Side-chain substitutions in a nanobody against an Hpt domain protein

The target is an Hpt (histidine phosphotransfer) domain-containing protein from a Calditrichota bacterium. Its site includes a polar loop, Asp15 to Asp17, and a helical surface where Leu20, Leu24, Leu27, Gly60 and Ala61 lie among polar residues such as Arg13, Glu23, Asp31 and Asn64.

Target sequence: MGEVLNREELMARVDNDLELLGELIELYREDAPELLEQVRKAIEEHHGPNLKHYAHTLKGAVGNFCAQRAYELAYKLEKAGAENDFSTAAQDYQALVEELQRVEQALDGLASECAAGSSV

Starting nanobody: QVQLQESGGGLVQAGGSLRLSCAASGTFRYILSMGWYRQAPGKERELVASIKSGGTTNYADSVKGRFTISRDNAKNTVYLQMNSLKPEDTAVYYCAVEGVPPRGSGVGDDYWGQGTQVTVSS

Predicted complex (target, then binder):
């Protein structure tokens, strides 16, 4: 354990369809920066409903890639928003940012595999 | 605005056949899997058959050899051919789709139809 993404589970989820995987990666990269910014803003503003909403959406996005640690961190922030409890939110947000950097690196590798398929 | 439309249910004699279809109106960016679940009175909902993006199928043991799932990717439609029907196949059959909608978060989610009744008389 220590994988950023569970590759075996991810490939089973997409049924080894590399075109589908490539499209999911592109969609994630389109959406994730804005989602993360909205989470940051909701924490800064102590806005529980927005924190819950955007963390929930980000949780789903990383869940598509079987990114267990990123999923758990987003879920913790979602709960913080639902409970209006910001006591650890800044620390959890920073941990999430660091984990998402590792997720992005793992997605770079997968994207290379998908792009090679589309080039032929 | 995704909507699932089931059709093909009804009343049939034991040993007969029915063909269910389910069309997704609106546009998914991508569909990860499509399938059929059923729920008989007093029982929990159970998987009947599913088909994934790459064509991999899965069947409940109780329907193997009698039911066939297929999909038409161009139409976002899934079919369930039900042969050699038995009274114990009587249930409400639900279409289910795991997919990525055209707008919103870009996250896959589960979408369900309203169900269609299948009744197999002895």
């Amino acid at each position: 354990m220590g994988e950023v993404l569970n590759r075996e589970e991810l490939m089973a989820r997409v049924d080894n369809d590399l075109e589908l995987l490539g499209e999911l990666i592109e969609l994630y990269r389109e959406d994730a920066p804005e989602l993360l910014e909205q989470v940051r803003k909701a924490i800064e503003e102590h806005h529980g409903p927005n924190l819950k909403h955007y963390a929930h959406t980000l949780k789903g996005a990383v869940g598509n890639f079987c990114a267990q640690r990123a999923y758990e961190l987003a879920y913790k922030l979602e709960k913080a928003g639902a409970e209006n409890d910001f006591s650890t939110a800044a620390q959890d947000y920073q941990a999430l940012v660091e984990e998402l950097q590792r997720v992005e690196q793992a997605l770079d590798g997968l994207a290379s595999e998908c792009a090679a398929g589309s080039s032929v | 605005q995704v909507q699932l439309q089931e059709s093909g249910g009804g009343l049939v004699q034991a040993g007969g056949s029915l063909r269910l279809s389910c069309a997704a109106s609106g546009t998914f960016r991508y569909i990860l899997s499509m399938g059929w679940y059923r729920q008989a009175p007093g029982k929990e909902r159970e998987l009947v058959a599913s088909i994934k993006s790459g064509g991999t199928t899965n069947y409940a043991d109780s329907v193997k050899g009698r039911f066939t799932i297929s999909r038409d990717n161009a139409k976002n439609t899934v079919y369930l051919q039900m042969n050699s029907l038995k009274p114990e196949d009587t249930a409400v059959y639900y279409c289910a789709v795991e997919g990525v909608p055209p707008r919103g978060s870009g996250v896959g989610d589960d979408y369900w139809g309203q169900g269609t009744q299948v009744t197999v008389s002895s």

Numbering is sequential along each chain, with no antibody scheme applied. Every structure, and every gain, loss or tie in binding, is computed rather than measured. Each round alters the current lead, initially the starting nanobody.

Round 1. Under Ser53→Arg/Ser105→His, the interface is predicted to weaken. Ser53, in CDR2, hydrogen-bonds to the target's Asp17, while Ser105, in CDR3, only grazes target Thr57. Arginine could in principle pair with aspartate, but the variant has no reliable pose in which to look for this.

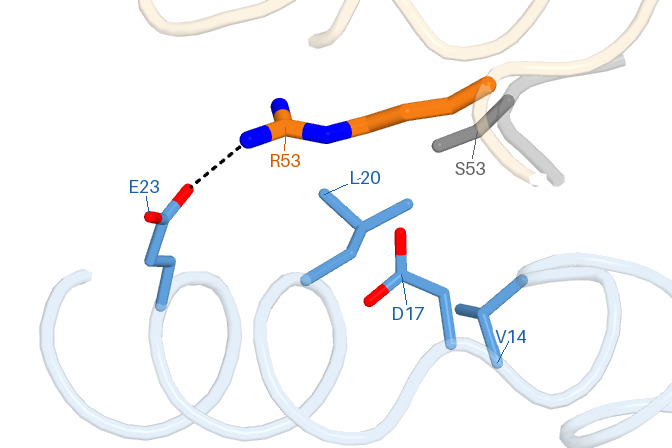
Ser53→Arg near target Asp17, Leu20 and Glu23, with the old side chain gray, the new one orange and target residues blue. Each close-up shows one of several predicted models, with close polar atoms joined by dashes; a bond that most other predictions lack is treated as absent in the text.

Round 2. Introduced into this binder, Tyr30→Asp/Gly54→Phe is a predicted setback for binding. Tyr30, in CDR1, lies against the target's Leu20, Glu23 and Leu27, and the Gly54 backbone bonds to target Asp15. The new pose is uncertain, but exchanging a ring for a negative charge beside leucines and a glutamate is plausibly costly.

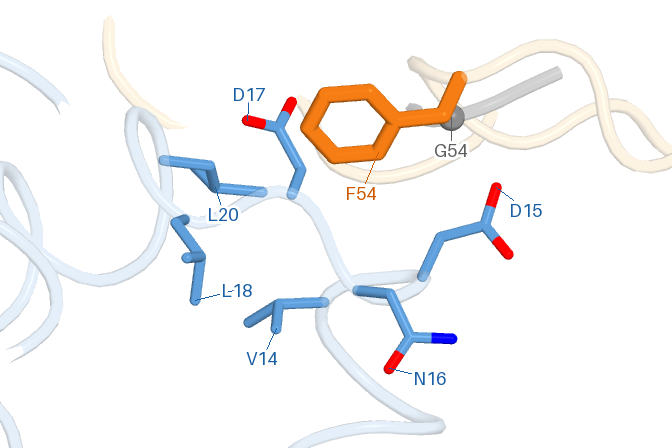
Gly54→Phe, overlaid on the earlier pose, with target Asp15, Asn16 and Asp17.

Round 3. Carrying Ser53→Ala/Gly106→Arg, the binder is expected to bind less readily. Alanine lacks the hydroxyl that reaches target Asp17, and arginine adds bulk where CDR3 just brushes target Asn64. With no dependable pose, either could be responsible.

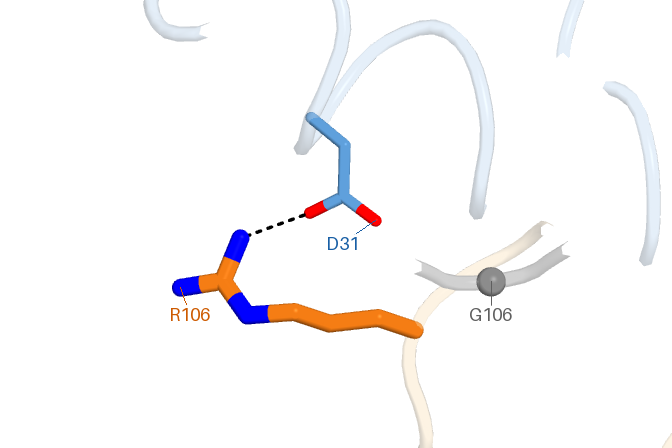
Gly106→Arg with target Asp31.

Round 4. Under Tyr30→Arg/Thr56→Leu, the modelled interface becomes weaker. Thr56 bonds to the target's Asp15 through both backbone and side chain, and leucine cannot supply the second bond. The ring covering target Leu20 and Leu27 also goes, and the binder's placement becomes unclear.

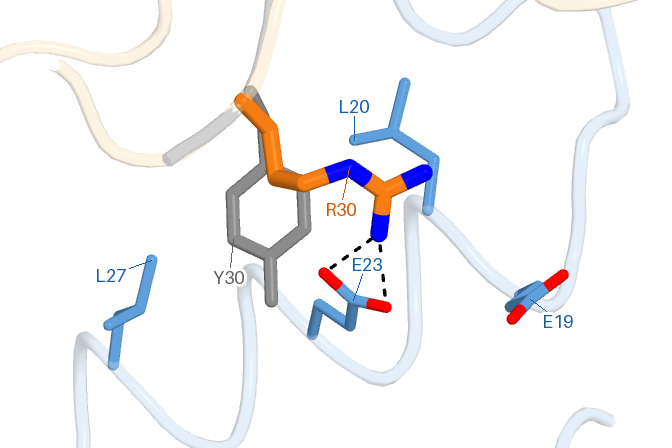
Tyr30→Arg with target Leu20, Glu23 and Leu27.

Round 5. Ser53→Trp/Thr56→Asn is a computed setback, again without a settled pose. Both original hydroxyls bond to aspartates in the target loop. Tryptophan is far larger than serine, and asparagine, though polar, may not reproduce threonine's geometry.

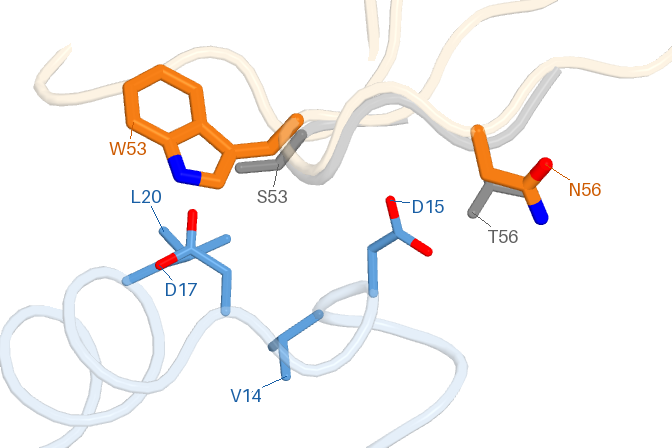
Ser53→Trp/Thr56→Asn, overlaid on the earlier pose, with target Asp15 and Asp17.

Round 6. With Ser53→Asn/Glu98→Gln, the binder is predicted to engage the target less readily. An amide replaces the hydroxyl at target Asp17, and CDR3 loses a negative charge at the edge of target Arg13. Either might matter, but the model is too uncertain to show new contacts.

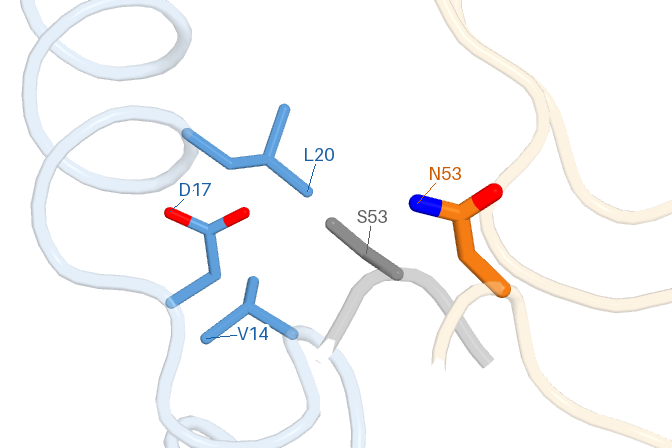
Ser53→Asn with target Val14, Asp17 and Leu20.

Round 7. Under Lys52→Arg/Ser53→Gly, a weaker interface is expected. Lys52 rests against the target's Asp15, and arginine preserves its charge, whereas glycine gives up the side-chain bond to target Asp17. No convincing pose emerges.

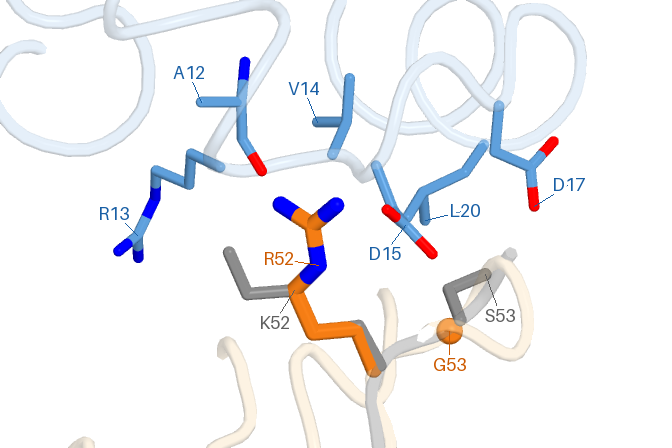
Lys52→Arg/Ser53→Gly, overlaid on the earlier pose, with target Asp15 and Asp17.

Round 8. Introduced together, Leu32→Val/Ser53→Gln are a predicted setback, leaving the pose unresolved. Valine shortens a CDR1 side chain that meets target Leu20, and glutamine lengthens the one facing target Asp17. Six replacements of Ser53 have now fared worse, suggesting that its compact hydroxyl matters, although none is tested alone.

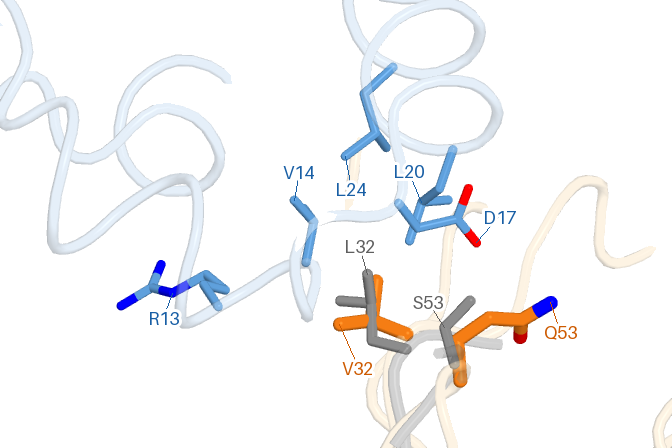
Leu32→Val/Ser53→Gln with target Arg13, Asp17 and Leu20.

Round 9. Bearing Gly54→Ser/Gly106→Leu, the binder is computed to bind less readily. Side chains appear where the backbone bonds to target Asp15 and skims target Asn64. Without a trustworthy pose, the contacts offer no explanation, and the starting nanobody remains the current lead.

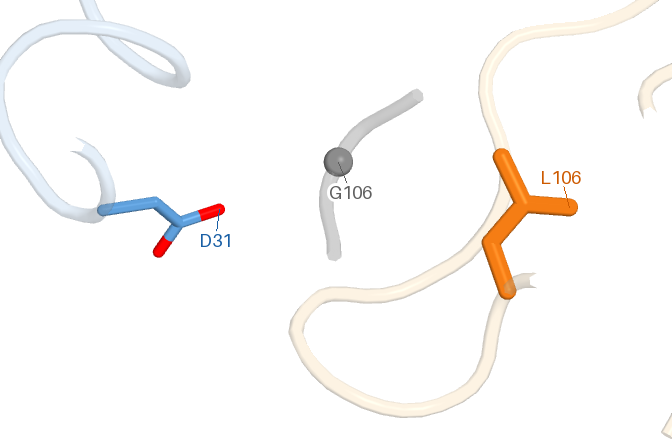
Gly106→Leu, overlaid on the earlier pose, with target Asp31.

Round 10. Under Val107→Ala/Gly108→Ala, the interface is predicted to strengthen. Ala107 keeps valine's contact with target Gly60, and Ala108 lightly touches target Arg13 as well as Asn64. The binder's Tyr30 gains a hydrogen bond to target Asn64 but leaves Glu23. A smaller side chain may sit more easily against the helix, and replacing glycine may steady CDR3. Both substitutions enter the current lead.

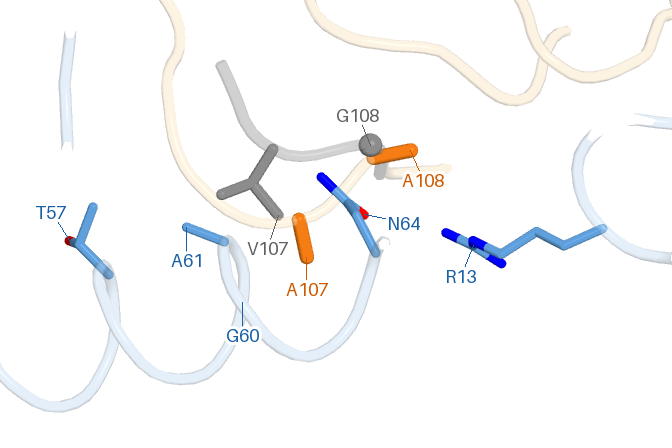
Val107→Ala/Gly108→Ala with target Arg13, Gly60 and Asn64.

Round 11. Introduced into this lead, Lys52→Gly/Gly54→Met/Val100→Ile is a predicted improvement. Gly52 gives up lysine's hydrogen bond to the target's Ala12 backbone and most of its contact with Asp15. Met54, however, keeps the backbone bond to target Asp15 and lies across Asp15 and Asp17, while the binder's Ser53 adds contacts with both.

Ile100 reaches target Leu27, with which valine has no steady contact. The binder's Arg29 and Tyr30 both leave that leucine, Arg29 loses a salt bridge to target Asp31, and Tyr30 returns to target Glu23. Closer packing on the loop may outweigh the losses. All three substitutions are carried forward.

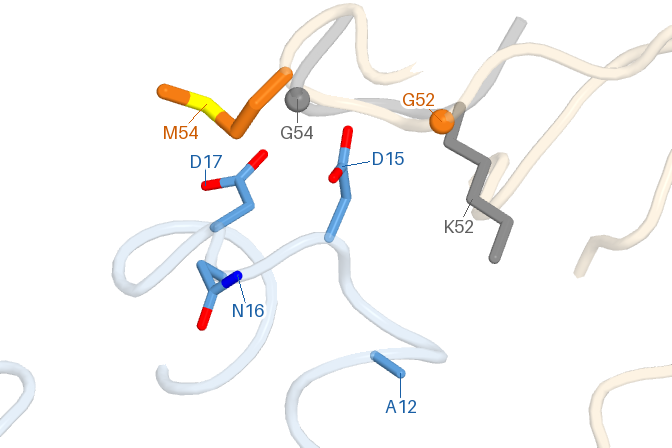
Lys52→Gly/Gly54→Met with target Ala12, Asp15 and Asp17.

Round 12. With Leu32→Lys/Gly52→Glu/Met54→Arg, the binder is expected to bind far less readily. Lys32 trades leucine's packing on target Arg13 for a salt bridge to Asp15, Glu52 finds no steady partner, and Arg54 merely grazes target Asp17. The pose shifts: the binder's Ser53 loses both bonds to the loop, and its Tyr30 leaves target Leu24. New pairings, including binder Arg29 with target Glu23, apparently cannot replace that close fit.

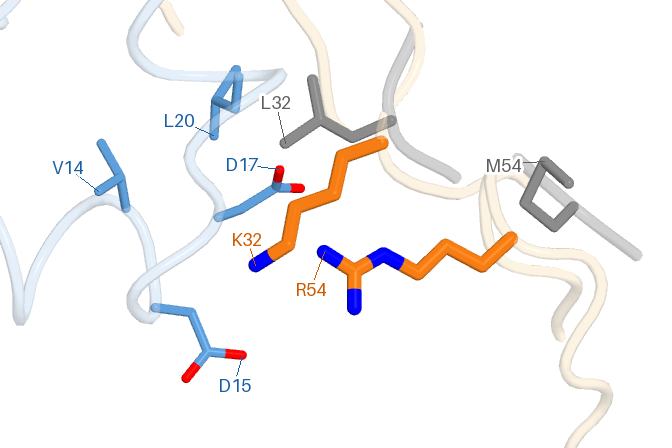
Leu32→Lys/Met54→Arg with target Asp15, Asp17 and Leu20, the old binder overlaid on the new pose.

Round 13. Under Gly52→Glu/Ile100→Gly/Gly106→Thr, the predicted interface is neither clearly stronger nor weaker, but the pose is different. Glu52 forms a salt bridge with target Lys59 and a hydrogen bond with Tyr71. Gly100 loses the contact with target Leu27, and Thr106 meets target Glu34, Leu35 and Tyr54 in place of glycine's backbone bond to Asn64. The tie therefore says little about these residues in the earlier pose, and the current lead stays.

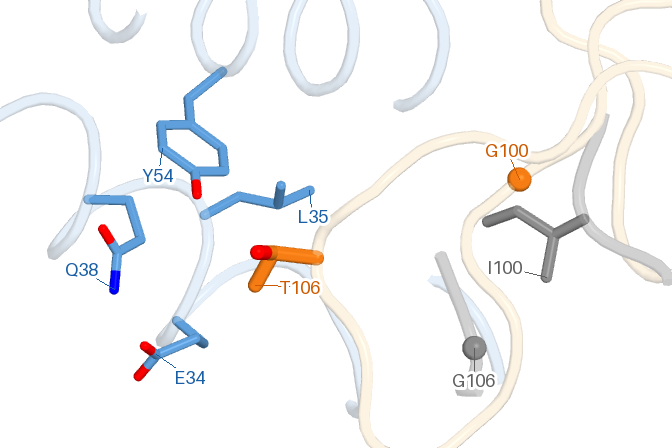
Ile100→Gly/Gly106→Thr with target Glu34, Leu35 and Tyr54, the old binder overlaid on the new pose.

Round 14. Gly55→Lys/Ile100→Leu is a large computed setback, with no credible pose. The Gly55 backbone bonds to target Asp15, possibly in a conformation that disfavors a side chain. Leucine also moves the branch point of the residue touching target Leu27, and the two effects cannot be separated.

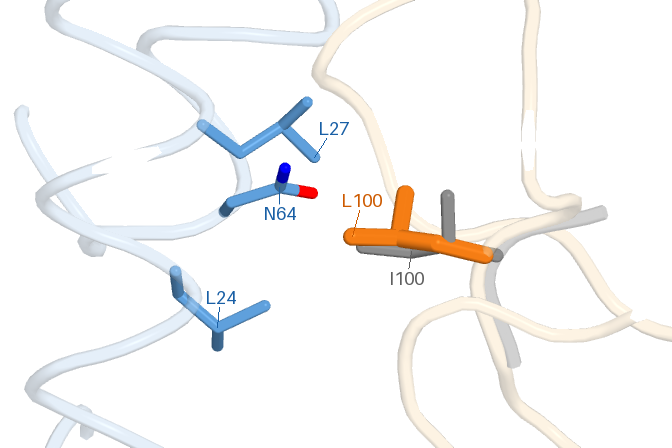
Ile100→Leu, overlaid on the earlier pose, with target Leu24, Leu27 and Asn64.

Round 15. Carrying Pro102→Arg/Gly106→Val, the binder is predicted to bind more readily. Val106 retains the backbone bond to target Asn64 and adds packing against Asp31 and Ala61, although the binder's Ser105 leaves target Thr57. Position 102 has no steady contact before or after, so valine is the more visible explanation, but an indirect contribution from arginine remains possible. Both join the current lead.

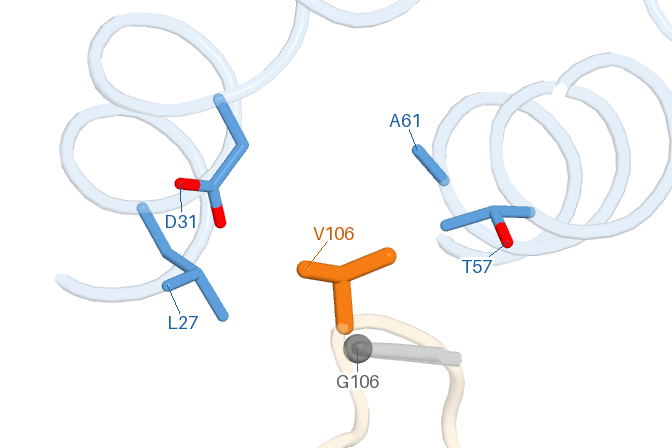
Gly106→Val with target Leu27, Asp31 and Ala61.

Round 16. Under Ile31→Ser/Val106→Leu, the modelled interface becomes much weaker, and the binder adopts another pose. Leu106 still touches target Asp31 but loses Ala61 and the bond to Asn64. The binder's Ser31 bonds to that asparagine through its backbone, whereas Ile31 only brushes target Leu20. Leucine at 106 also accompanies the loss in round 9, so it may be too long, though neither round isolates it.

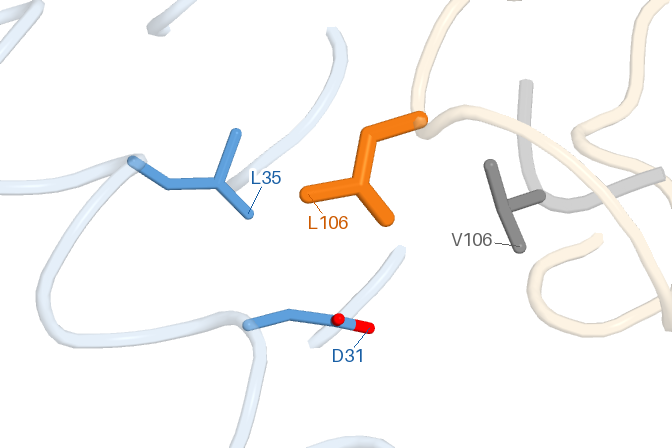
Val106→Leu with target Asp31 and Leu35, the old binder overlaid on the new pose.

The best design is the lead from round 15, combining Lys52→Gly/Gly54→Met/Val100→Ile/Pro102→Arg/Gly106→Val/Val107→Ala/Gly108→Ala. It is predicted to bind far better than the starting nanobody, with a confidently modelled interface.

Final sequence: QVQLQESGGGLVQAGGSLRLSCAASGTFRYILSMGWYRQAPGKERELVASIGSMGTTNYADSVKGRFTISRDNAKNTVYLQMNSLKPEDTAVYYCAVEGIPRRGSVAADDYWGQGTQVTVSS

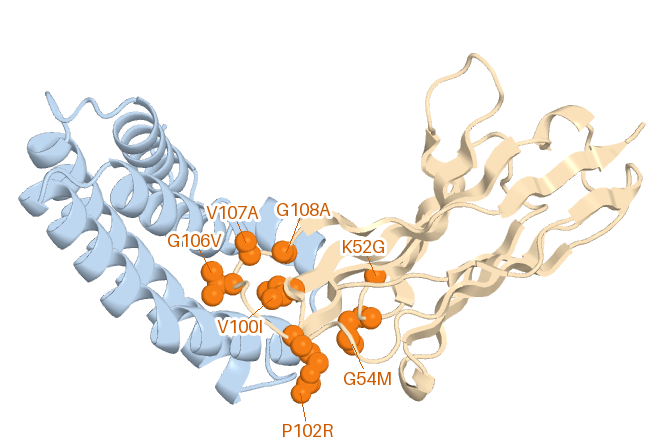
The final complex, with the target pale blue, the binder pale orange and side chains that differ from the start as orange spheres.

The predictions favor a CDR2 that grips the target's acidic loop. Binder residues 53 to 56 all bond to target Asp15 through their backbones, with hydroxyls at 53 and 56 reaching Asp17 and Asp15, methionine at 54 covering both, and glycine at 55. In CDR1, they favor aromatic Tyr30 against target Leu20, Glu23 and Leu24, and Leu32 against target Arg13, which also forms a salt bridge with the binder's Glu98.

In CDR3, they favor compact nonpolar residues: valine at 106 against target Asp31 and Ala61, and alanines at 107 and 108, the first over target Gly60. The backbones of 106 and 108 bond to target Asn64. Although these substitutions are only tested in combination, the predictions argue against replacing Ser53 or Thr56, putting a charge at 30, placing leucine at 106, or adding positive side chains to CDR2 simply because the target loop is acidic.